The target is ribonuclease P protein component 4.

Target sequence: MRRNRGKKPEHQIRIAKERILILFDEAAKMVKEDSALANRYVALARKIGMRYNVRLPTNLKRKVCKYCKAFLQPGVTSSVRLKNGCVRVKCFNCNKMIFYPLRQRDK

Starting binder: SYQEEFIVKLDRFEELLSKMEAGQISQEKIDESIRLALEMNRISNYVEESLVKRLYDYGGRFFDFGQDNGSQQIAYKFTEALLDQ

Backbone model:
Amino acid sequence: MRRNRGKKPEHQIRIAKERILILFDEAAKMVKEDSALANRYVALARKIGMRYNVRLPTNLKRKVCKYCKAFLQPGVTSSVRLKNGCVRVKCFNCNKMIFYPLRQRDK
Amino acid sequence: SYQEEFIVKLDRFEELLSKMEAGQISQEKIDESIRLALEMNRISNYVEESLVKRLYDYGGRFFDFGQDNGSQQIAYKFTEALLDQ
Repeated sequence: MRRNRGKKPEHQIRIAKERILILFDEAAKMVKEDSALANRYVALARKIGMRYNVRLPTNLKRKVCKYCKAFLQPGVTSSVRLKNGCVRVKCFNCNKMIFYPLRQRDK
Repeated sequence: SYQEEFIVKLDRFEELLSKMEAGQISQEKIDESIRLALEMNRISNYVEESLVKRLYDYGGRFFDFGQDNGSQQIAYKFTEALLDQ
């Protein structure tokens, strides 16, 4: 029976976090020219996160459609509006809408 | 009081937005408007809902300017700052 299965050294976690950030930056640079490639960069970033048990920071999680996993760039692959105390994000890949409340009642 | 603090900040926020809508756009005005919005949003649970509605309605007006070069960038920066709070 193998020992150390699933253990992730701290330096590997740090490297994984850095690579995730780089991939999101590259997706942003590419999305106007090739949105499918931008989506593949984000898919790789998500796989790295799963491999090393690294959760995406909330600001990066919002850049991925929770329904179809497409990379969301406002004005390119998504639209953003303020409606009724929410930020409404519409994904152009799957046409679904995501609502983020701006106020946390009672936290 | 939080309501008095909110009203003062809202008046200044609306003034800054009106100036930027009129073409008086500067990084200082953008930064101050975002700071005011964050401060107001932080205390928004303690003030009248009509005041909170004014904050969000004014902030949303940036998207109503269409494809204006400065206003669109401000609108995205504004919404990201609010969501990160």

Every structure and every effect on binding described here comes from computation, not from measurement.

The first trial puts serine in place of Lys77, in the binder's fourth helix, and predicted affinity rises sharply. Neither side chain makes lasting contact with the target, but elsewhere the binder's Asp64 gains a salt bridge to the target's Arg81. The target is rich in basic residues, so shedding a positive charge may help indirectly. This variant becomes the reference, the design we mutate and compare against.

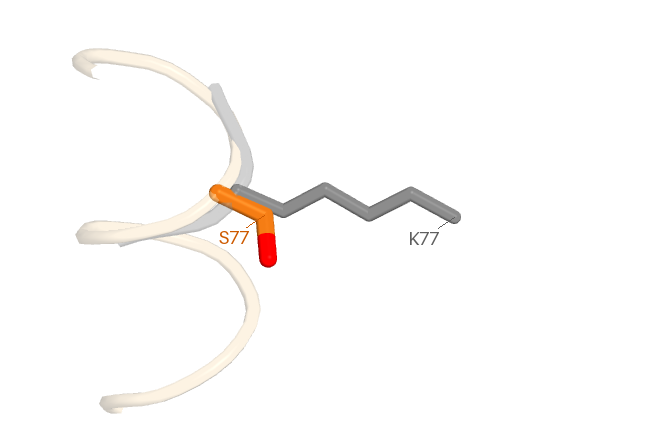
Serine in place of Lys77, with no target residue near enough to draw; close-ups show old side chains in gray, new ones in orange and target residues in blue. Here and below, any dashes link polar atoms that lie close in one sampled model; only those that persist from model to model count as bonds in the text.

Next come arginine in place of Phe63, tryptophan in place of Asp64 and isoleucine in place of Tyr76. The predicted effect is strongly negative, and the binder has no reliable placement. In the reference, Phe63 lies against the target's strand at Val80, Arg81 and Leu82, Asp64 pairs with that arginine, and Tyr76 covers the target's Pro74 and Val80. Trading two aromatic rings and an acid plausibly spoils both packing and charge matching. We keep the reference.

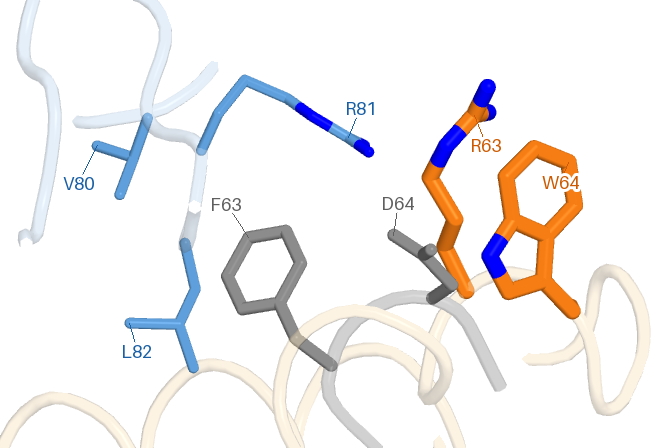
Arginine in place of Phe63 and tryptophan in place of Asp64, overlaid on the reference pose by the target's Val80, Arg81 and Leu82.

With histidine in place of Asn45, leucine in place of Glu49 and asparagine in place of Glu80, the binder scores far below the reference. Asn45, in a binder loop, hydrogen-bonds to the target's Arg103 and Gln104 backbone, while Glu49 and Glu80 form salt bridges with the target's Arg103 and Arg62, respectively. Neutral replacements cannot supply that charge pairing, which may be why no dependable complex emerges. These mutations are dropped.

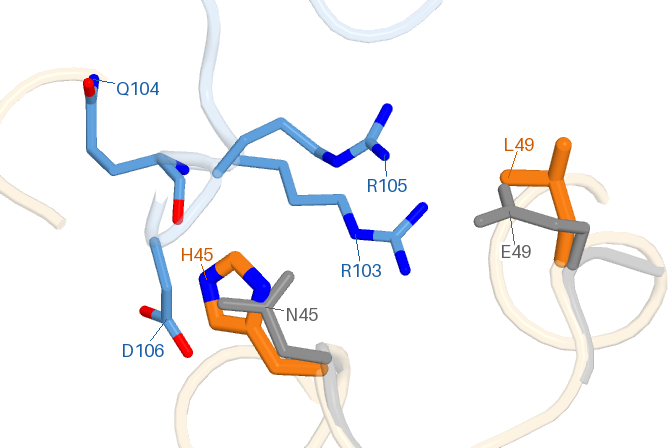
Histidine in place of Asn45 and leucine in place of Glu49, overlaid on the reference pose near the target's Arg103, Gln104, Arg105 and Asp106.

Now take methionine in place of Glu49, phenylalanine in place of Val52 and glutamate in place of Asp84. Predicted binding is much weaker, and the pose is uncertain. Methionine cannot keep the salt bridge to the target's Arg103, and phenylalanine may crowd that arginine where valine fits against it. Glutamate preserves the charge that Asp84 offers the target's Arg62, though with a longer reach. We cannot separate these effects, and we keep none of the three.

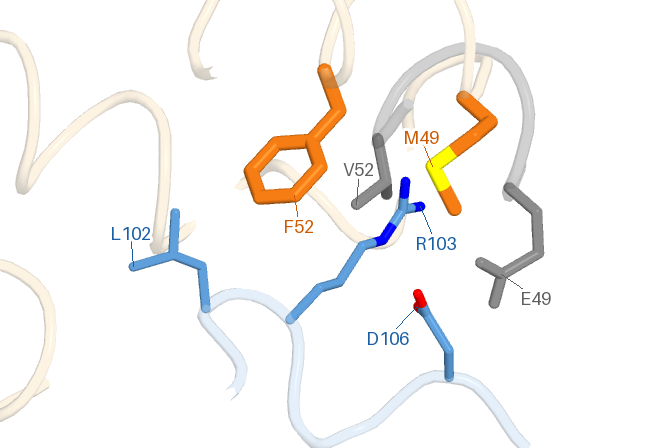
Methionine in place of Glu49 and phenylalanine in place of Val52, beside the target's Leu102, Arg103 and Asp106.

On the binder's fourth helix, we try glutamate in place of Tyr76, arginine in place of Glu80 and valine in place of Asp84. The combination is computed to be highly unfavorable, with no trustworthy binding arrangement. The acids that pair with the target's Arg62 give way to a like charge and a hydrocarbon, while a charge replaces the ring on its nonpolar Pro74 and Val80. Any of these mismatches could contribute, and the reference stands.

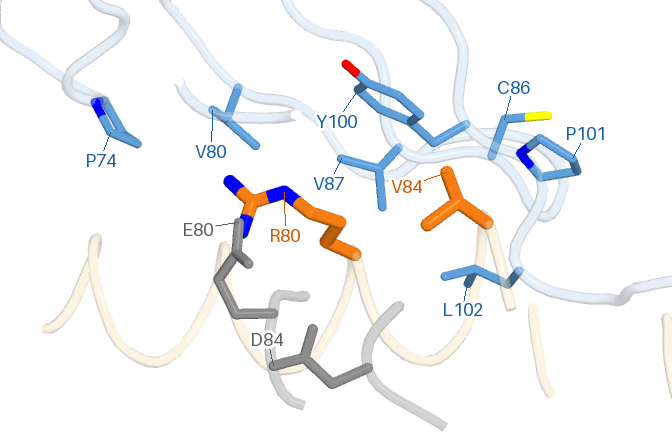
Valine in place of Asp84 and arginine in place of Glu80, overlaid on the reference pose with target residues including Val87, Tyr100 and Leu102.

The next trial is serine in place of Glu39, in the binder's second helix. Predicted affinity falls steeply, and the binder's position becomes doubtful. Glu39 has no persistent target contact, so contacts do not explain this. Losing negative charge or helix stability might, and the glutamate stays.

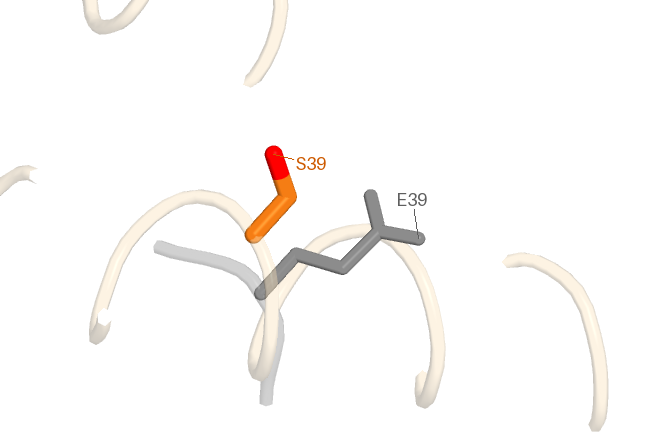
Serine in place of Glu39, overlaid on the reference pose, with no target residue close enough to show.

Glutamine in place of Ser44, valine in place of Glu49 and proline in place of Gly59 together score far below the reference. Ser44 hydrogen-bonds through its backbone to the target's Arg103, Glu49 pairs with the same arginine, and Gly59 only grazes the target's Leu82. The variant has no convincing pose, perhaps because valine removes the charge or proline distorts the binder's third helix. We set it aside.

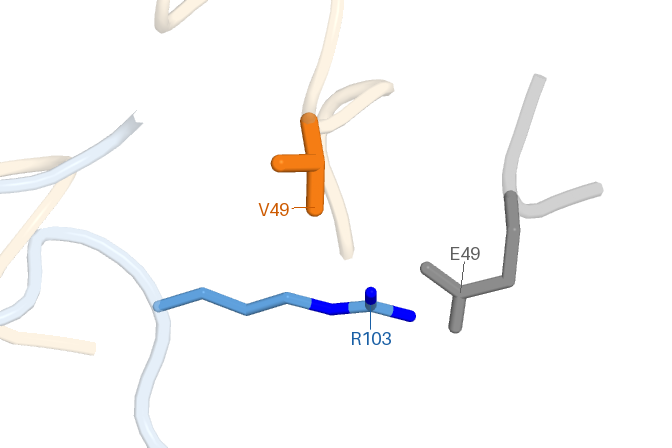
Valine in place of Glu49, overlaid on the reference pose next to the target's Arg103.

For glutamate in place of Asn41 and tyrosine in place of Leu83, the predicted effect is strongly negative. Asn41 hydrogen-bonds to the backbone of the target's Leu102, and Leu83 nestles among the target's Arg62, Val87, Tyr100 and Leu102. Glutamate lacks asparagine's hydrogen-bond donor, and tyrosine may fit poorly in a space that suits leucine. With no secure pose, these remain inferences, and neither mutation goes forward.

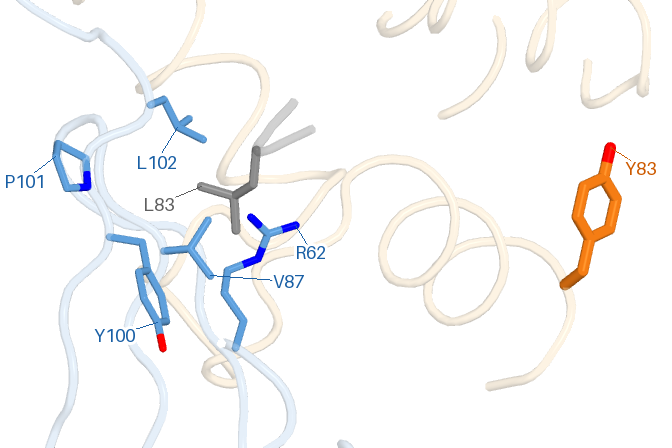
Tyrosine in place of Leu83, overlaid on the reference pose among the target's Arg62, Val87, Tyr100 and Leu102.

Consider serine in place of Asn45, methionine in place of Glu49 and lysine in place of Gly60. Predicted binding is far weaker, and the binder cannot be placed with confidence. Serine may be too short for asparagine's hydrogen bonds to the target's Arg103 and Gln104, and the salt bridge from Glu49 is again forfeited. Lysine adds bulk and charge where glycine just brushes the target's Leu82. The reference is unchanged.

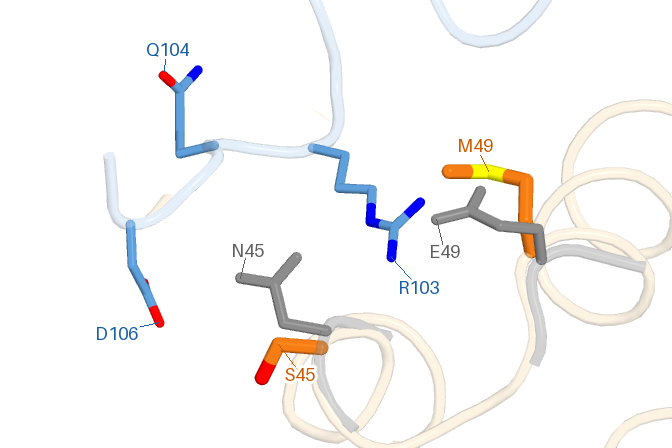
Serine in place of Asn45 and methionine in place of Glu49, overlaid on the reference pose near the target's Arg103, Gln104 and Asp106.

Lysine in place of Asp57, in the binder's third helix, is computed to be very unfavorable. The aspartate holds no stable target contact, yet the variant has no well-defined pose. Local contacts offer no explanation, although reversing a negative charge could hurt against so basic a target. We retain Asp57.

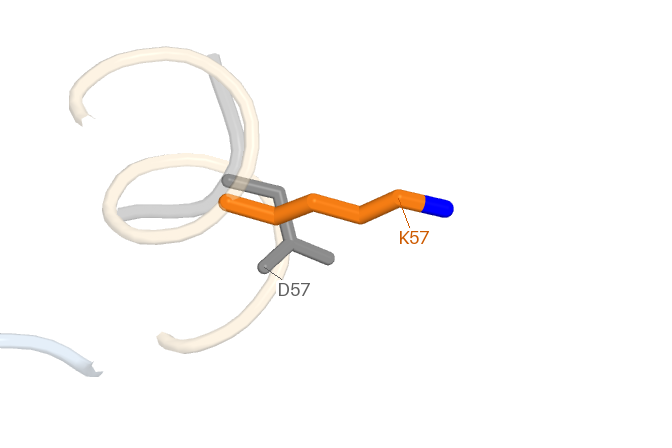
Lysine in place of Asp57, overlaid on the reference pose, with no target residue within drawing range.

Returning to the binder's loop, we put valine in place of Ser44, and predicted affinity falls a long way. Serine's hydrogen bond to the target's Arg103 uses the backbone, which valine also has, but the complex is now poorly determined. A larger side chain may disturb the loop shape that presents this backbone. Serine stays.

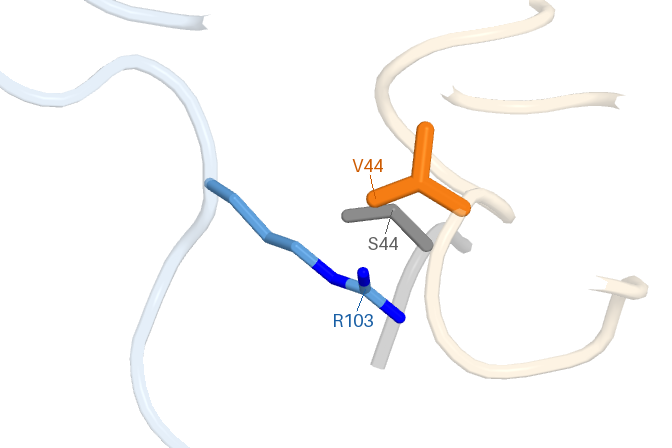
Valine in place of Ser44, beside the target's Arg103.

With glutamine in place of Asn45 and leucine in place of Tyr56, the predicted effect is heavily negative, leaving no credible pose. Glutamine keeps the amide but may overshoot asparagine's partners, the target's Arg103 and Gln104. Leucine offers less surface than the tyrosine ring, which spans the target's Gly85, Leu102 and Arg103. Either could matter, and both are discarded.

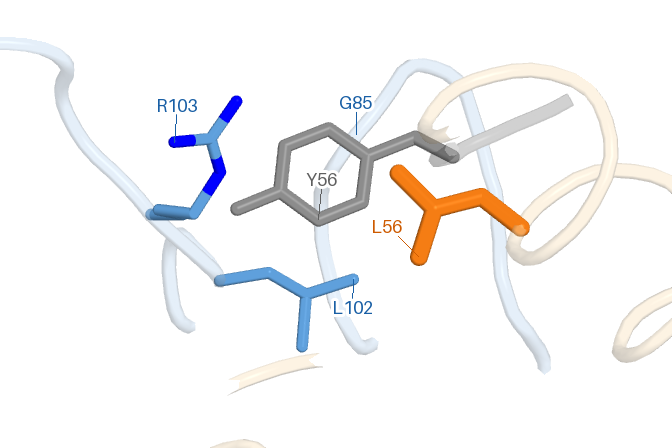
Leucine in place of Tyr56, with the target's Gly85, Leu102 and Arg103.

Next we combine glutamate in place of Ser44, tryptophan in place of Val47 and lysine in place of Leu83. The variant scores far below the reference and has no reliable orientation. The loop mutations add bulk beside the target's Arg103, which Ser44 bonds to and Val47 lightly touches. Lysine would bring positive charge into leucine's largely nonpolar niche, beside the target's Arg62. Both kinds of change could be costly, and the reference remains.

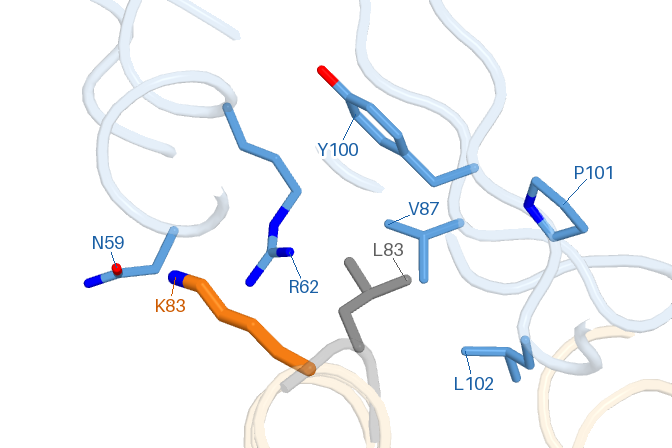
Lysine in place of Leu83, overlaid on the reference pose amid target residues including Arg62, Val87, Tyr100 and Leu102.

Now take glutamate in place of Gln3, methionine in place of Gln67 and valine in place of Thr79. Predicted binding is stronger. Threonine rests on the target's Val87, and valine, similar in shape but wholly nonpolar, also packs against the target's Leu82. Methionine gives up glutamine's hydrogen bond to the target's Arg81, while position 3 makes no lasting contact before or after. Better hydrophobic packing or added negative charge could explain the gain, but neither is isolated. All three mutations enter the new reference.

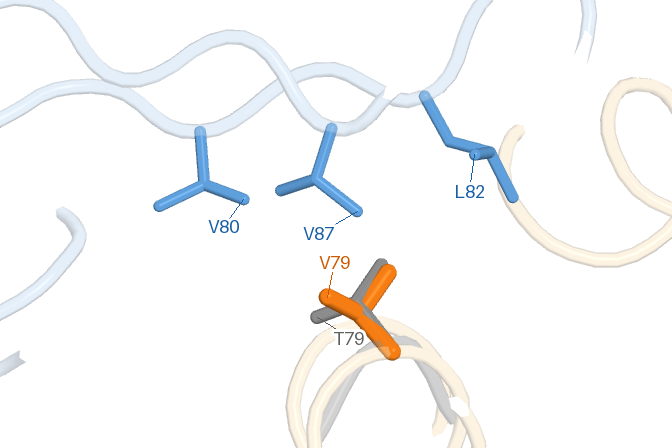
Valine in place of Thr79, facing the target's Val80, Leu82 and Val87.

For lysine in place of Asn45, glycine in place of Val79 and valine in place of the binder's Leu82, predicted affinity falls sharply and the pose becomes unclear. Lysine puts positive charge where asparagine bonds to the target's Arg103. Glycine removes the side chain lying on the target's Leu82 and Val87, and valine shortens the one reaching its Leu102. Repulsion and lost packing are both plausible, so we keep the reference.

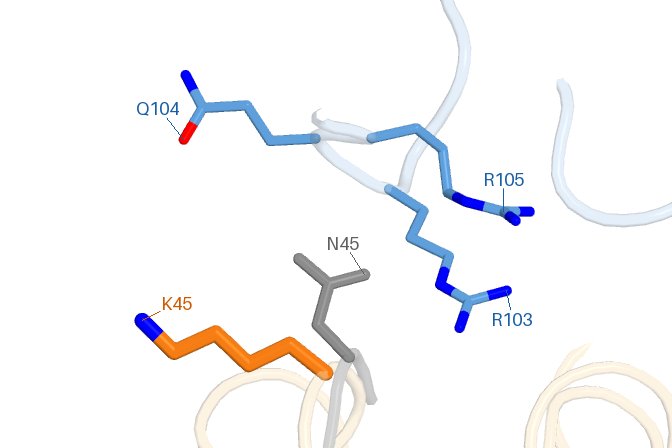
Lysine in place of Asn45, overlaid on the reference pose by the target's Arg103, Gln104 and Arg105.

Tyrosine in place of Phe78, histidine in place of the binder's Leu82 and glutamine in place of Leu83 are together computed to be very unfavorable. In the reference, these fourth-helix residues cover a mostly nonpolar target surface that includes Leu82, Val87, Tyr100 and Leu102. Each replacement adds polar atoms that are likely costly to bury, and no firm pose results. None is carried forward.

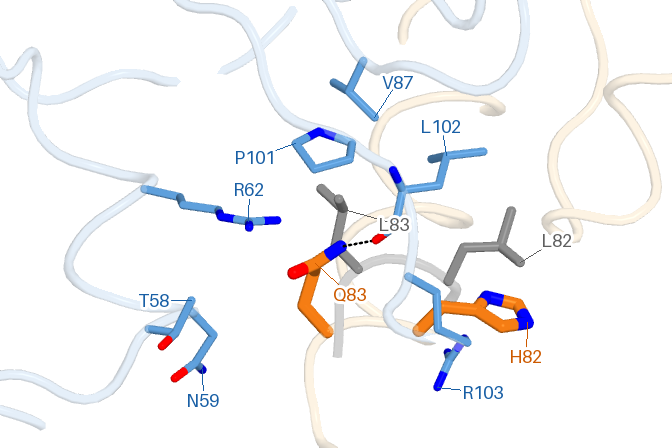
Glutamine in place of Leu83 and histidine in place of the binder's Leu82, near target residues including Arg62, Val87 and Leu102.

With methionine in place of Gly59 and histidine in place of Ser71, the predicted effect is positive. Glycine skims the target's Leu82, and methionine lightly touches its Leu102 as well; position 71, in a loop, has no sustained contact either way. Elsewhere, the binder's Asn45 and Tyr56 gain packing on the target's Arg103 and Asn84, respectively, while hydrogen bonds from the binder's Asn41 and Asn45 to the target's backbone disappear. Methionine may help by filling space or steadying the helix, though we cannot credit it alone. Both mutations are kept.

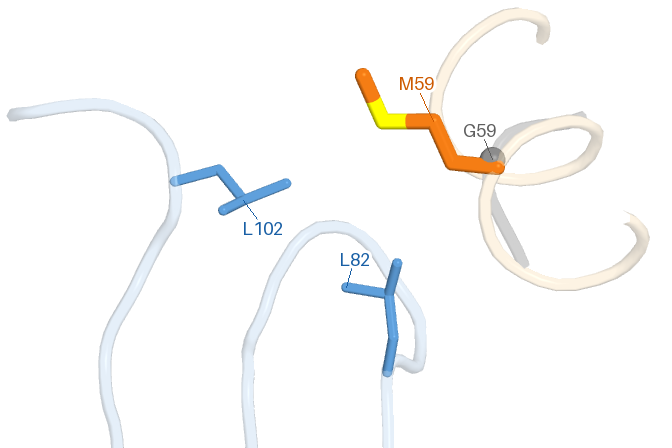
Methionine in place of Gly59, near the target's Leu82 and Leu102.

That variant is the best design overall, with a confidently modelled interface and much stronger predicted binding than the start. It carries Glu3, Met59, Met67, His71, Ser77 and Val79.

Final binder: SYEEEFIVKLDRFEELLSKMEAGQISQEKIDESIRLALEMNRISNYVEESLVKRLYDYMGRFFDFGMDNGHQQIAYSFVEALLDQ

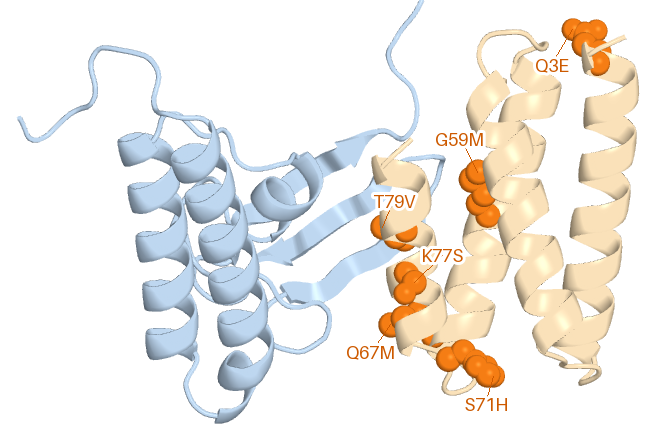
The final complex, with the target in pale blue, the binder in pale orange and side chains that differ from the start as orange spheres.

So what does this target want? The predictions favor nonpolar cover for its strands and neighboring loops, from the binder's third and fourth helices. That means aromatic rings at binder positions 56, 63, 76 and 78, valine at 79, and leucines at 82 and 83, with room for methionine at 59. They also favor acids facing its arginines: the binder's Glu49 at Arg103, Asp64 at Arg81 and Asp84 at Arg62. Around the target's Arg103, they favor the binder's compact Ser44, Asn45 and Val52, with Asn45 also hydrogen-bonding to the target's Asp106. Most of these preferences are inferred from contacts and combined mutations. Single mutations point more directly to serine over lysine at binder position 77, serine over valine at 44, and keeping Glu39 and Asp57. The predictions argue against adding positive charge, stripping away acids even outside the interface, enlarging the binder's loop residues beside the target's Arg103, and putting polar groups into the hydrophobic contact surface.